# Side-chain changes at a nanobody interface with insulin receptor substrate 1

The nanobody covered a patch of β-strands and adjoining loops on its target, insulin receptor substrate 1, where aliphatic and aromatic side chains lay among lysines, glutamines and an aspartate. All structures and effects on binding were computed rather than measured.

Target sequence: KEVWQVILKPKGLGQTKNLIGIYRLCLTSKTISFVKLNSEAAAVVLQLMNIRRCGHSENFFFIEVGRSAVTGPGEFWMQVDDSVVAQNMHETILEAMRAMSDAFR

Starting nanobody: QVQLVESGGGLVQAEGSLRLSCLVSGDDLDLYIPGWYRQAPGKQREFVARITISGSLNYADSVRGRFTISKDNSKKTLYLQMGSLQPEDTAVYYCRLGDFESYWGQGTQVTVSS

Predicted complex (target, then binder):
């Protein structure tokens, strides 16, 4: 179980769903949750199986979700502290997605 | 449009103190990674301090223990409290908001005399 603090940007689903500002991104074996920094409840819970892809560029990270996601299809973009954090998030989330894919075989 | 205006610079004696302010207009301060940079004559702009997303404070080694960065989101203001100032701290100080494209202020001059 991993947690990162991120700034969700007004780009893609952040803009259309008004999910903007400082959030905790919480990864479990099956889900990614966005929890507003000053809130106890998740604003969005995404199933890993509904993530089409993710990636990073410098200190930004994105998650693309498909039509079955609770938000509908689109991308979340978020700023993290530096490129090392972005790369670690990418690798960790990819491993979780691969583990989810393997469990369904 | 995001605009940054620095203030609080000036001439100060060595070992003195100054407090710089950076007023942000056009957006909320907490949507960015805020920081201070400086540029001395004939040198490249260098990092001074920043506030991370988690709220941790990062400083250049040359200012650690002497400078304190802080912010007030309600006033949309970033601060730099500078203590134990030395002539080597003489520079134009810039505030920065980190984003896809960084926003910079026009700078405020700090001059430390011996």
């Amino acid at each position: 179980k991993e947690v990162w603090q991120v700034i969700l940007k007004p780009k893609g689903l952040g803009q259309t769903k008004n999910l903007i500002g400082i959030y905790r991104l919480c990864l479990t074996s099956k889900t990614i949750s966005f929890v507003k920094l000053n809130s106890e409840a998740a604003a969005v819970v995404l199933q890993l199986m509904n993530i089409r892809r993710c990636g990073h560029s410098e200190n930004f990270f994105f998650i693309e979700v498909g039509r079955s996601a609770v938000t509908g299809p689109g991308e979340f973009w978020m700023q993290v502290d530096d490129s090392v954090v972005a790369q670690n998030m990418h690798e960790t989330i990819l491993e979780a997605m691969r583990a989810m894919s393997d469990a369904f075989r | 449009q995001v605009q940054l205006v620095e203030s609080g610079g000036g001439l100060v004696q060595a070992e003195g103190s100054l407090r710089l302010s950076c007023l942000v207009s056009g957006d909320d301060l907490d949507l960015y990674i805020p920081g201070w940079y400086r540029q001395a004559p004939g040198k490249q702009r260098e990092f001074v301090a920043r506030i991370t997303i988690s709220g941790s404070l990062n400083y250049a080694d040359s200012v650690r223990g002497r400078f304190t960065i802080s912010k007030d989101n309600s006033k949309k203001t970033l601060y730099l409290q500078m203590g134990s100032l030395q002539p080597e701290d003489t520079a134009v100080y810039y505030c920065r908001l980190g984003d896809f494209e960084s926003y910079w202020g026009q700078g405020t001059q700090v001059t430390v005399s011996s």

Numbering runs sequentially along each chain and follows no antibody scheme. Each candidate was made from, and compared with, the best design so far, termed the template. All changes were in the nanobody.

## CDR1 and its partners in the other loops

The first candidate combined Y32R in CDR1 with T52S in CDR2. Y32 had grazed target I7, and T52 had rested against target D81. Predicted binding was far weaker. No reliable pose emerged, so neither change could be singled out.

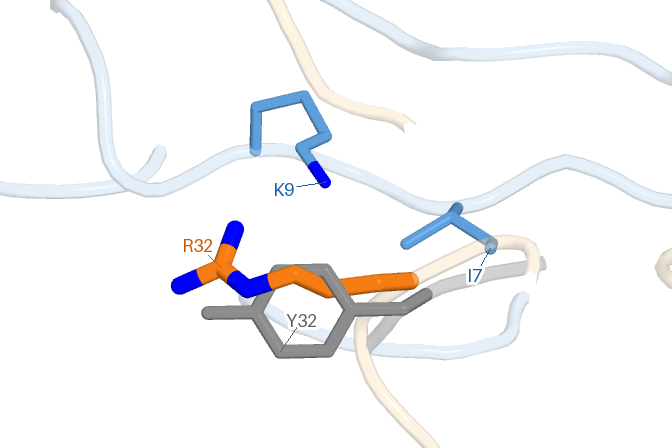
Y32R near target I7 and K9, with the old side chain in gray, the new one in orange and target residues in blue. Dashes in these pictures mark polar contacts in a single prediction; a bond that most other predictions lack is treated as absent in the text.

D30E and I33V were made together in CDR1, where D30 had lightly touched target I7 and I22 and I33 had packed against target Q79. The candidate ranked far lower. Although both changes were conservative, the nanobody could no longer be placed with confidence.

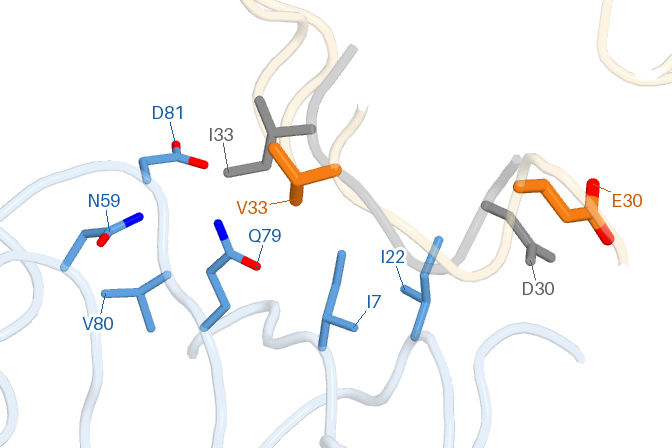
I33V and D30E with target I7, I22 and Q79.

L31F in CDR1 was paired with E101R in CDR3. L31 had formed a backbone hydrogen bond with target K9, while E101 had no consistent target contact. This was a much poorer predicted binder, with a pose too uncertain to show whether added bulk or reversed charge was responsible.

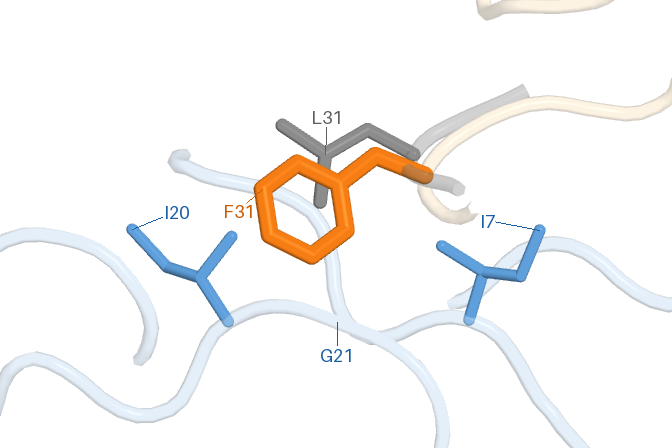
L31F beside target I7, I20 and G21.

## CDR2 against the strands

I53V removed one carbon from a residue that had lain against target Q5, V6, I7, V80 and D81 and made a backbone hydrogen bond to D81. The candidate ranked higher and became the template. V53 kept that bond and most of the packing, and added a backbone hydrogen bond to target Q5. Its neighbor S54 gained backbone and side-chain hydrogen bonds to target D81. The smaller side chain probably let the loop settle closer.

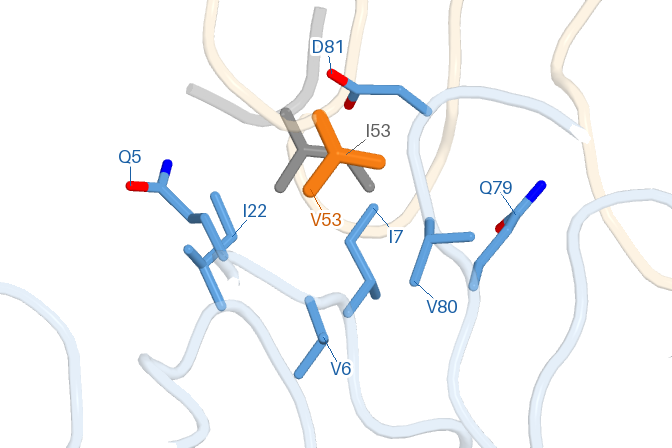
I53V among target Q5, V6, I7, V80 and D81.

## The surface around target I7 and K9

D30R and Y32Q altered two CDR1 residues with only glancing contacts, D30 to target I7 and I22, and Y32 to target I7 and K9. The pair was predicted to bind far worse, and no dependable structure was available to explain why.

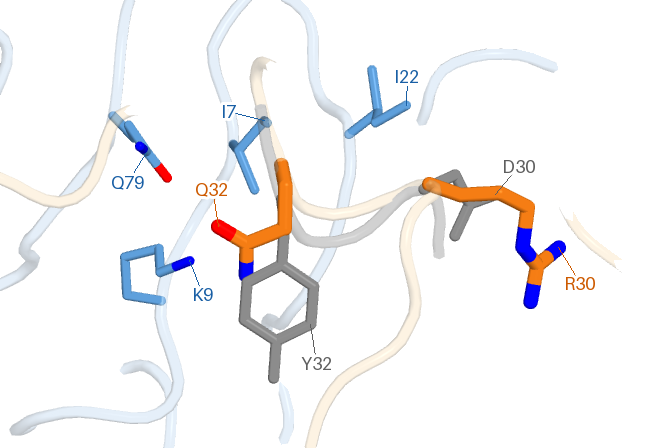
Y32Q and D30R near target I7, K9 and I22.

Y32L was combined with F100Y. Y32 had brushed target I7 and K9, whereas F100 in CDR3 had nestled against target K9, K11, F60 and W77. Predicted binding was much weaker, and the pose was unresolved. A hydroxyl may be costly to bury among aromatic rings and lysine methylenes, but F100Y was not tested alone.

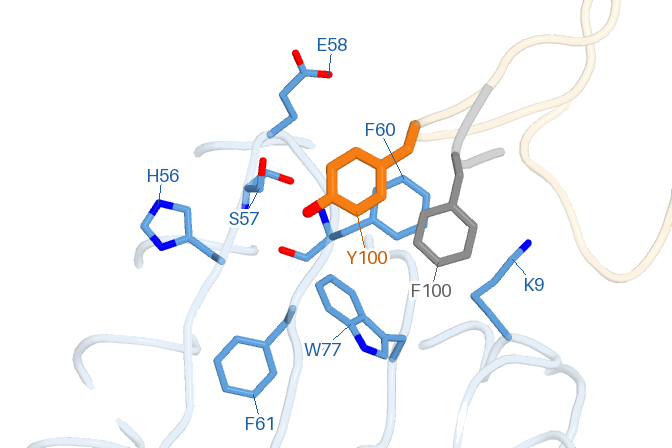
F100Y laid onto the template's pose, with target K9, F60 and W77.

T52I and D99W replaced, respectively, a threonine lying against target D81 and a CDR3 aspartate that formed a salt bridge with target K9. The candidate ranked far below the template and had no convincing pose. Either larger, hydrophobic side chain might have fitted poorly beside a charged partner.

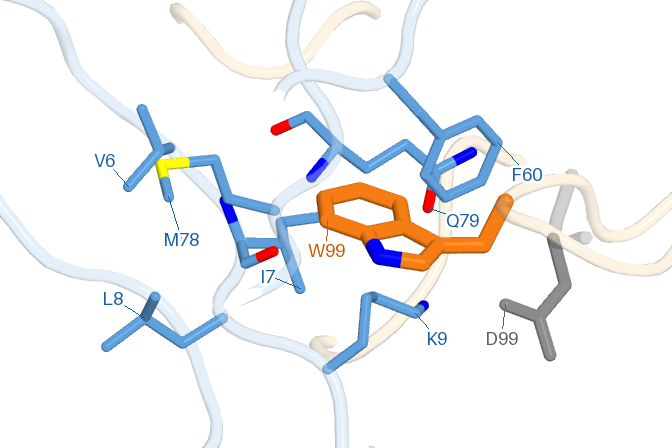
D99W superimposed on the template's pose, with target I7, K9, F60 and Q79.

## CDR2 between target Q5 and D81

S54V replaced the serine that bonded to target D81 through both backbone and side chain. It gave a poorer predicted binder. V54 lost those hydrogen bonds and leaned on target Q5, suggesting that a branched, nonpolar group suited this polar spot less well.

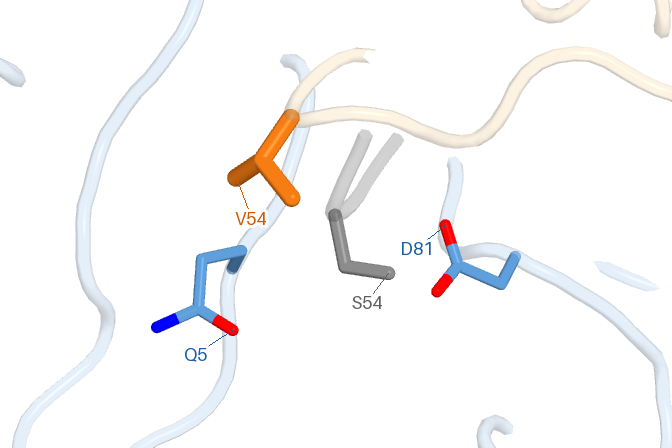
S54V with target Q5 and D81.

V53Q and S54T were introduced together. V53 had packed against target V6, I7, V80 and D81, with backbone bonds to Q5 and D81, and S54 had also bonded to target D81. Predicted binding was far weaker. With no trustworthy pose, crowding by the longer glutamine or branched threonine remained a conjecture.

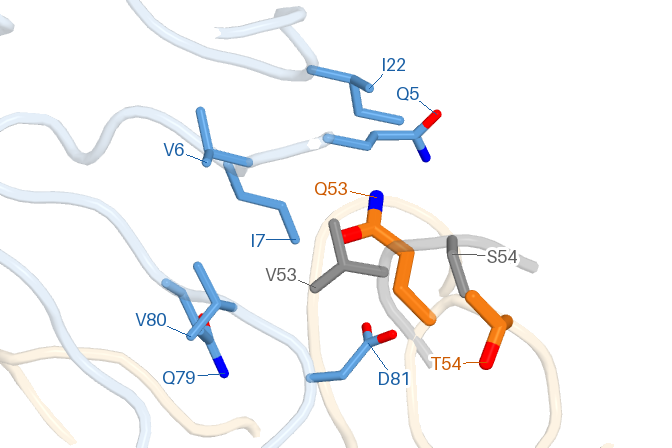
V53Q and S54T among target Q5, I7, V80 and D81.

S54A removed the hydroxyl that had bonded to target D81. The candidate ranked about level with the template, which was retained. A54 only skimmed target Q5 and D81. The serine's bonds therefore seemed dispensable, and the penalty for valine more likely reflected its bulk or branching.

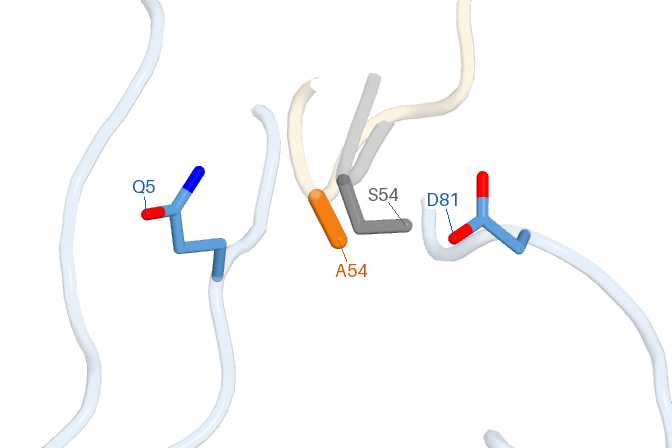
S54A with target Q5 and D81.

## Contacts around target Q79 and D81

L31N in CDR1 accompanied G98E in CDR3. Both original residues had made backbone hydrogen bonds, L31 to target K9 and G98 to target Q79. This candidate was predicted to bind far better, and both changes were carried forward. The backbone bonds persisted, E98 added a hydrogen bond to target N59, and nanobody D30 now packed against target I22. Glutamate can reach an amide partner that glycine cannot, a plausible source of the gain, although N31 may also have helped by adjusting CDR1.

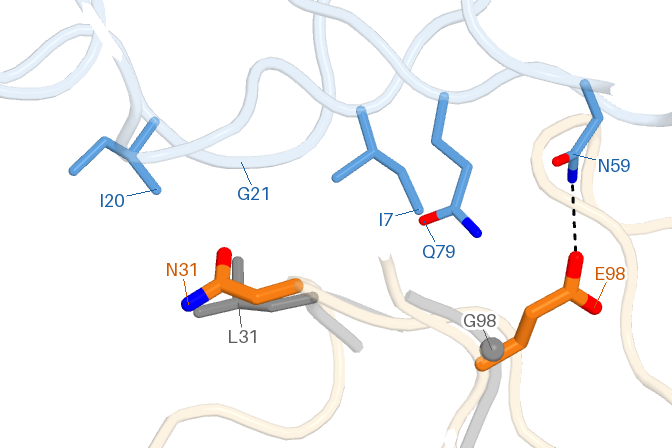
L31N and G98E with target I20, G21, N59 and Q79.

T52S, now made alone, trimmed a methyl group from the CDR2 residue resting on target D81. It ranked lower. S52 scarcely reached that aspartate, implying that the methyl had supplied useful packing.

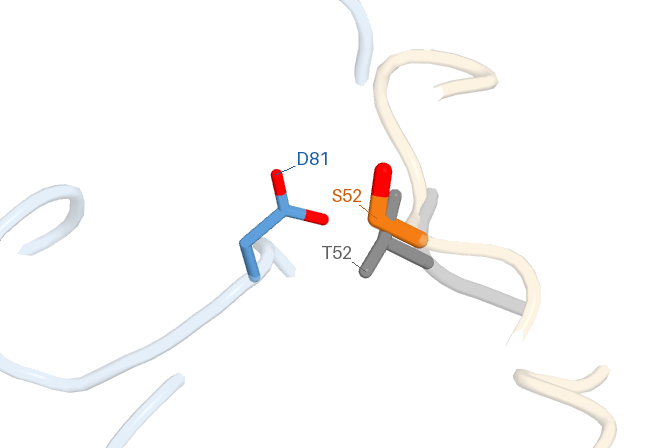
T52S beside target D81.

I33V and E98N shortened two side chains. I33 had lain against target Q79, and E98 had hydrogen-bonded to target N59 and, through the backbone, to Q79. The result was a much poorer predicted binder. V33 made only faint contact with target I7 and Q79, whereas N98 kept both bonds and added another to Q79, which nanobody V53 now also touched. Lost packing at position 33 would fit both candidates containing I33V, but the loss of glutamate's charge or length could also have mattered.

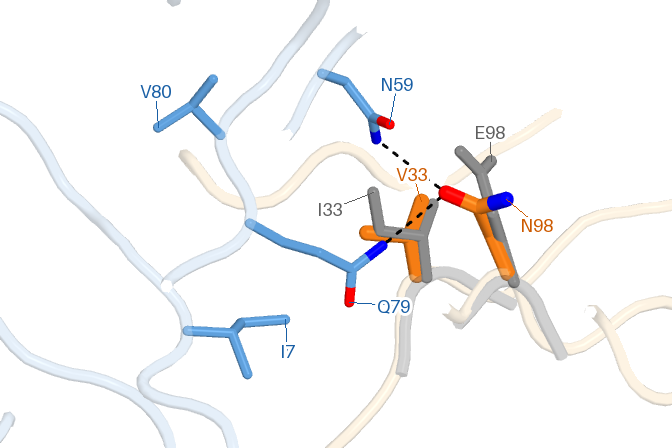
E98N and I33V with target I7, N59 and Q79.

R50Y replaced a CDR2 arginine that had hydrogen-bonded to the backbone of target D81. Predicted binding was weaker. Y50 found no lasting target contact, presumably because the rigid ring could not place a hydrogen-bond donor where the flexible arginine had.

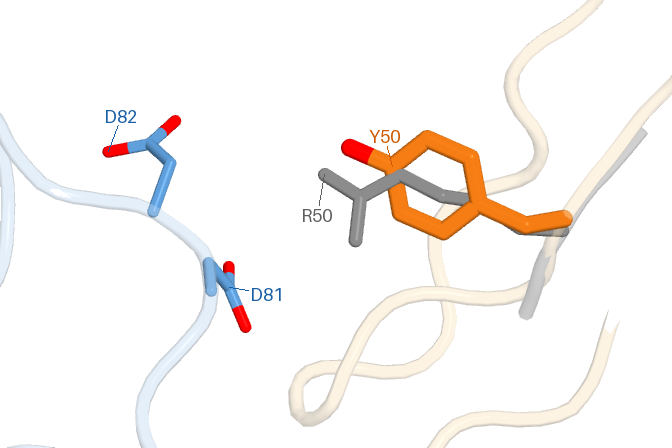
R50Y near target D81 and D82.

## The target segment from Q5 to K9

V53A was paired with D99S. In the template, V53 had packed against target Q5, V6, I7, V80 and D81, with backbone bonds to Q5 and D81, and D99 had formed the salt bridge with target K9. The candidate was a better predicted binder and became the template. A53 retained both backbone bonds and the packing against target I7 and V80, while S99 hydrogen-bonded to target K9. Nanobody T52 gained a hydrogen bond to target D81, and S54 a backbone bond to target Q5. As with I53V, less bulk may have let CDR2 approach more closely, though the two changes were not separated.

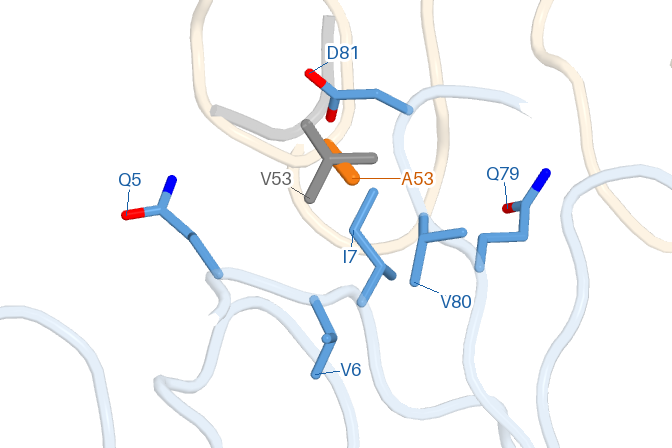
V53A among target Q5, I7, V80 and D81.

Y32L, this time alone, replaced the CDR1 tyrosine that grazed target I7 and K9. It was predicted to bind worse. L32 touched the same residues just as lightly, so the contacts did not explain the loss.

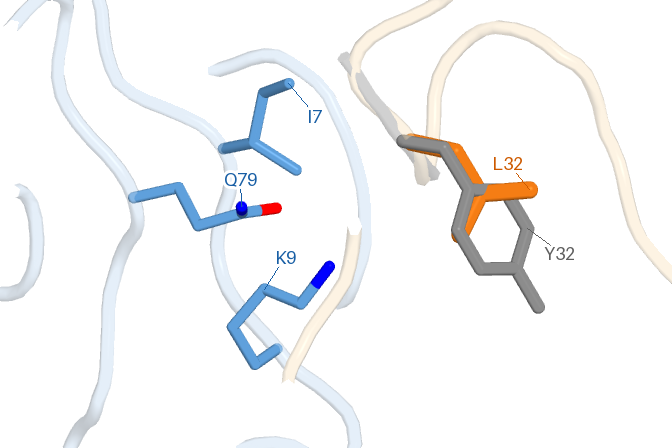
Y32L near target I7, K9 and Q79.

T52R and G55N were combined in CDR2. T52 had both packed against and hydrogen-bonded to target D81, and G55 had just reached target Q5. Predicted binding was essentially unchanged, and the template was kept. R52 preserved the packing without the hydrogen bond, N55 remained marginal, and nanobody S54 lost its backbone bond to target Q5. Taken with T52S, this suggested that packing mattered more at position 52 than a hydroxyl did.

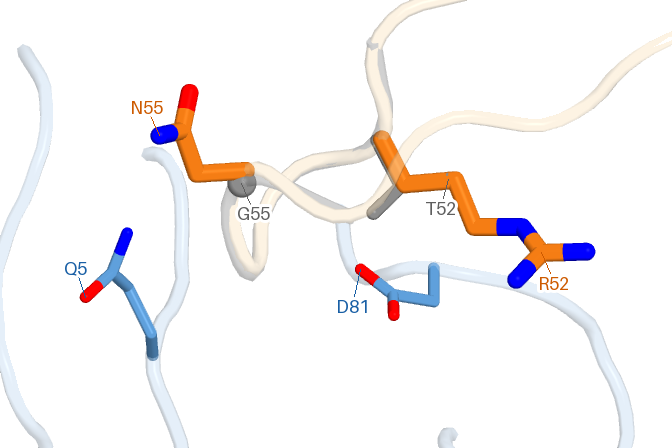
T52R and G55N with target Q5 and D81.

## The interface as a whole

The best design carried L31N, I53A (by way of valine), G98E and D99S. It ranked far higher than the starting nanobody, and its interface was predicted with confidence.

Final nanobody: QVQLVESGGGLVQAEGSLRLSCLVSGDDLDNYIPGWYRQAPGKQREFVARITASGSLNYADSVRGRFTISKDNSKKTLYLQMGSLQPEDTAVYYCRLESFESYWGQGTQVTVSS

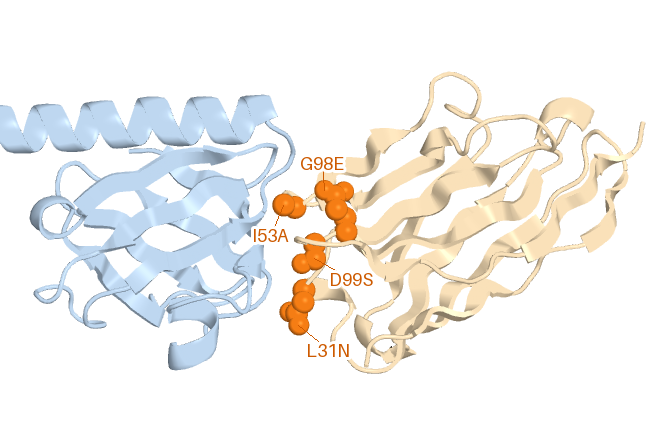
The final complex, with the target in pale blue, the nanobody in pale orange and side chains that differ from the start as orange spheres.

The predictions favored a compact CDR2 whose backbone hydrogen-bonded to target Q5 and D81. This went with a small nonpolar residue at nanobody position 53, against target I7 and V80, and with serine or alanine at 54. Position 52 appeared to need enough side chain to rest on target D81, as threonine had, and arginine was preferred to tyrosine at 50.

In CDR1, the favored arrangement placed D30 on target I22, the backbone at N31 in a bond with target K9, and I33 on target Q79, while keeping Y32 despite its sparse contacts. In CDR3, it had glutamate at 98 reaching target N59, a small hydrogen-bond acceptor at 99 for target K9, and phenylalanine at 100 against target K9, K11, F60 and W77. The salt bridge to target K9 was not required.

Single changes argued against valine at nanobody position 54, serine at 52, tyrosine at 50 and leucine at 32. Valine at 33, glutamine at 53, tryptophan at 99 and tyrosine at 100 also looked worth avoiding, with less certainty, because each accompanied a second change when predicted binding fell sharply.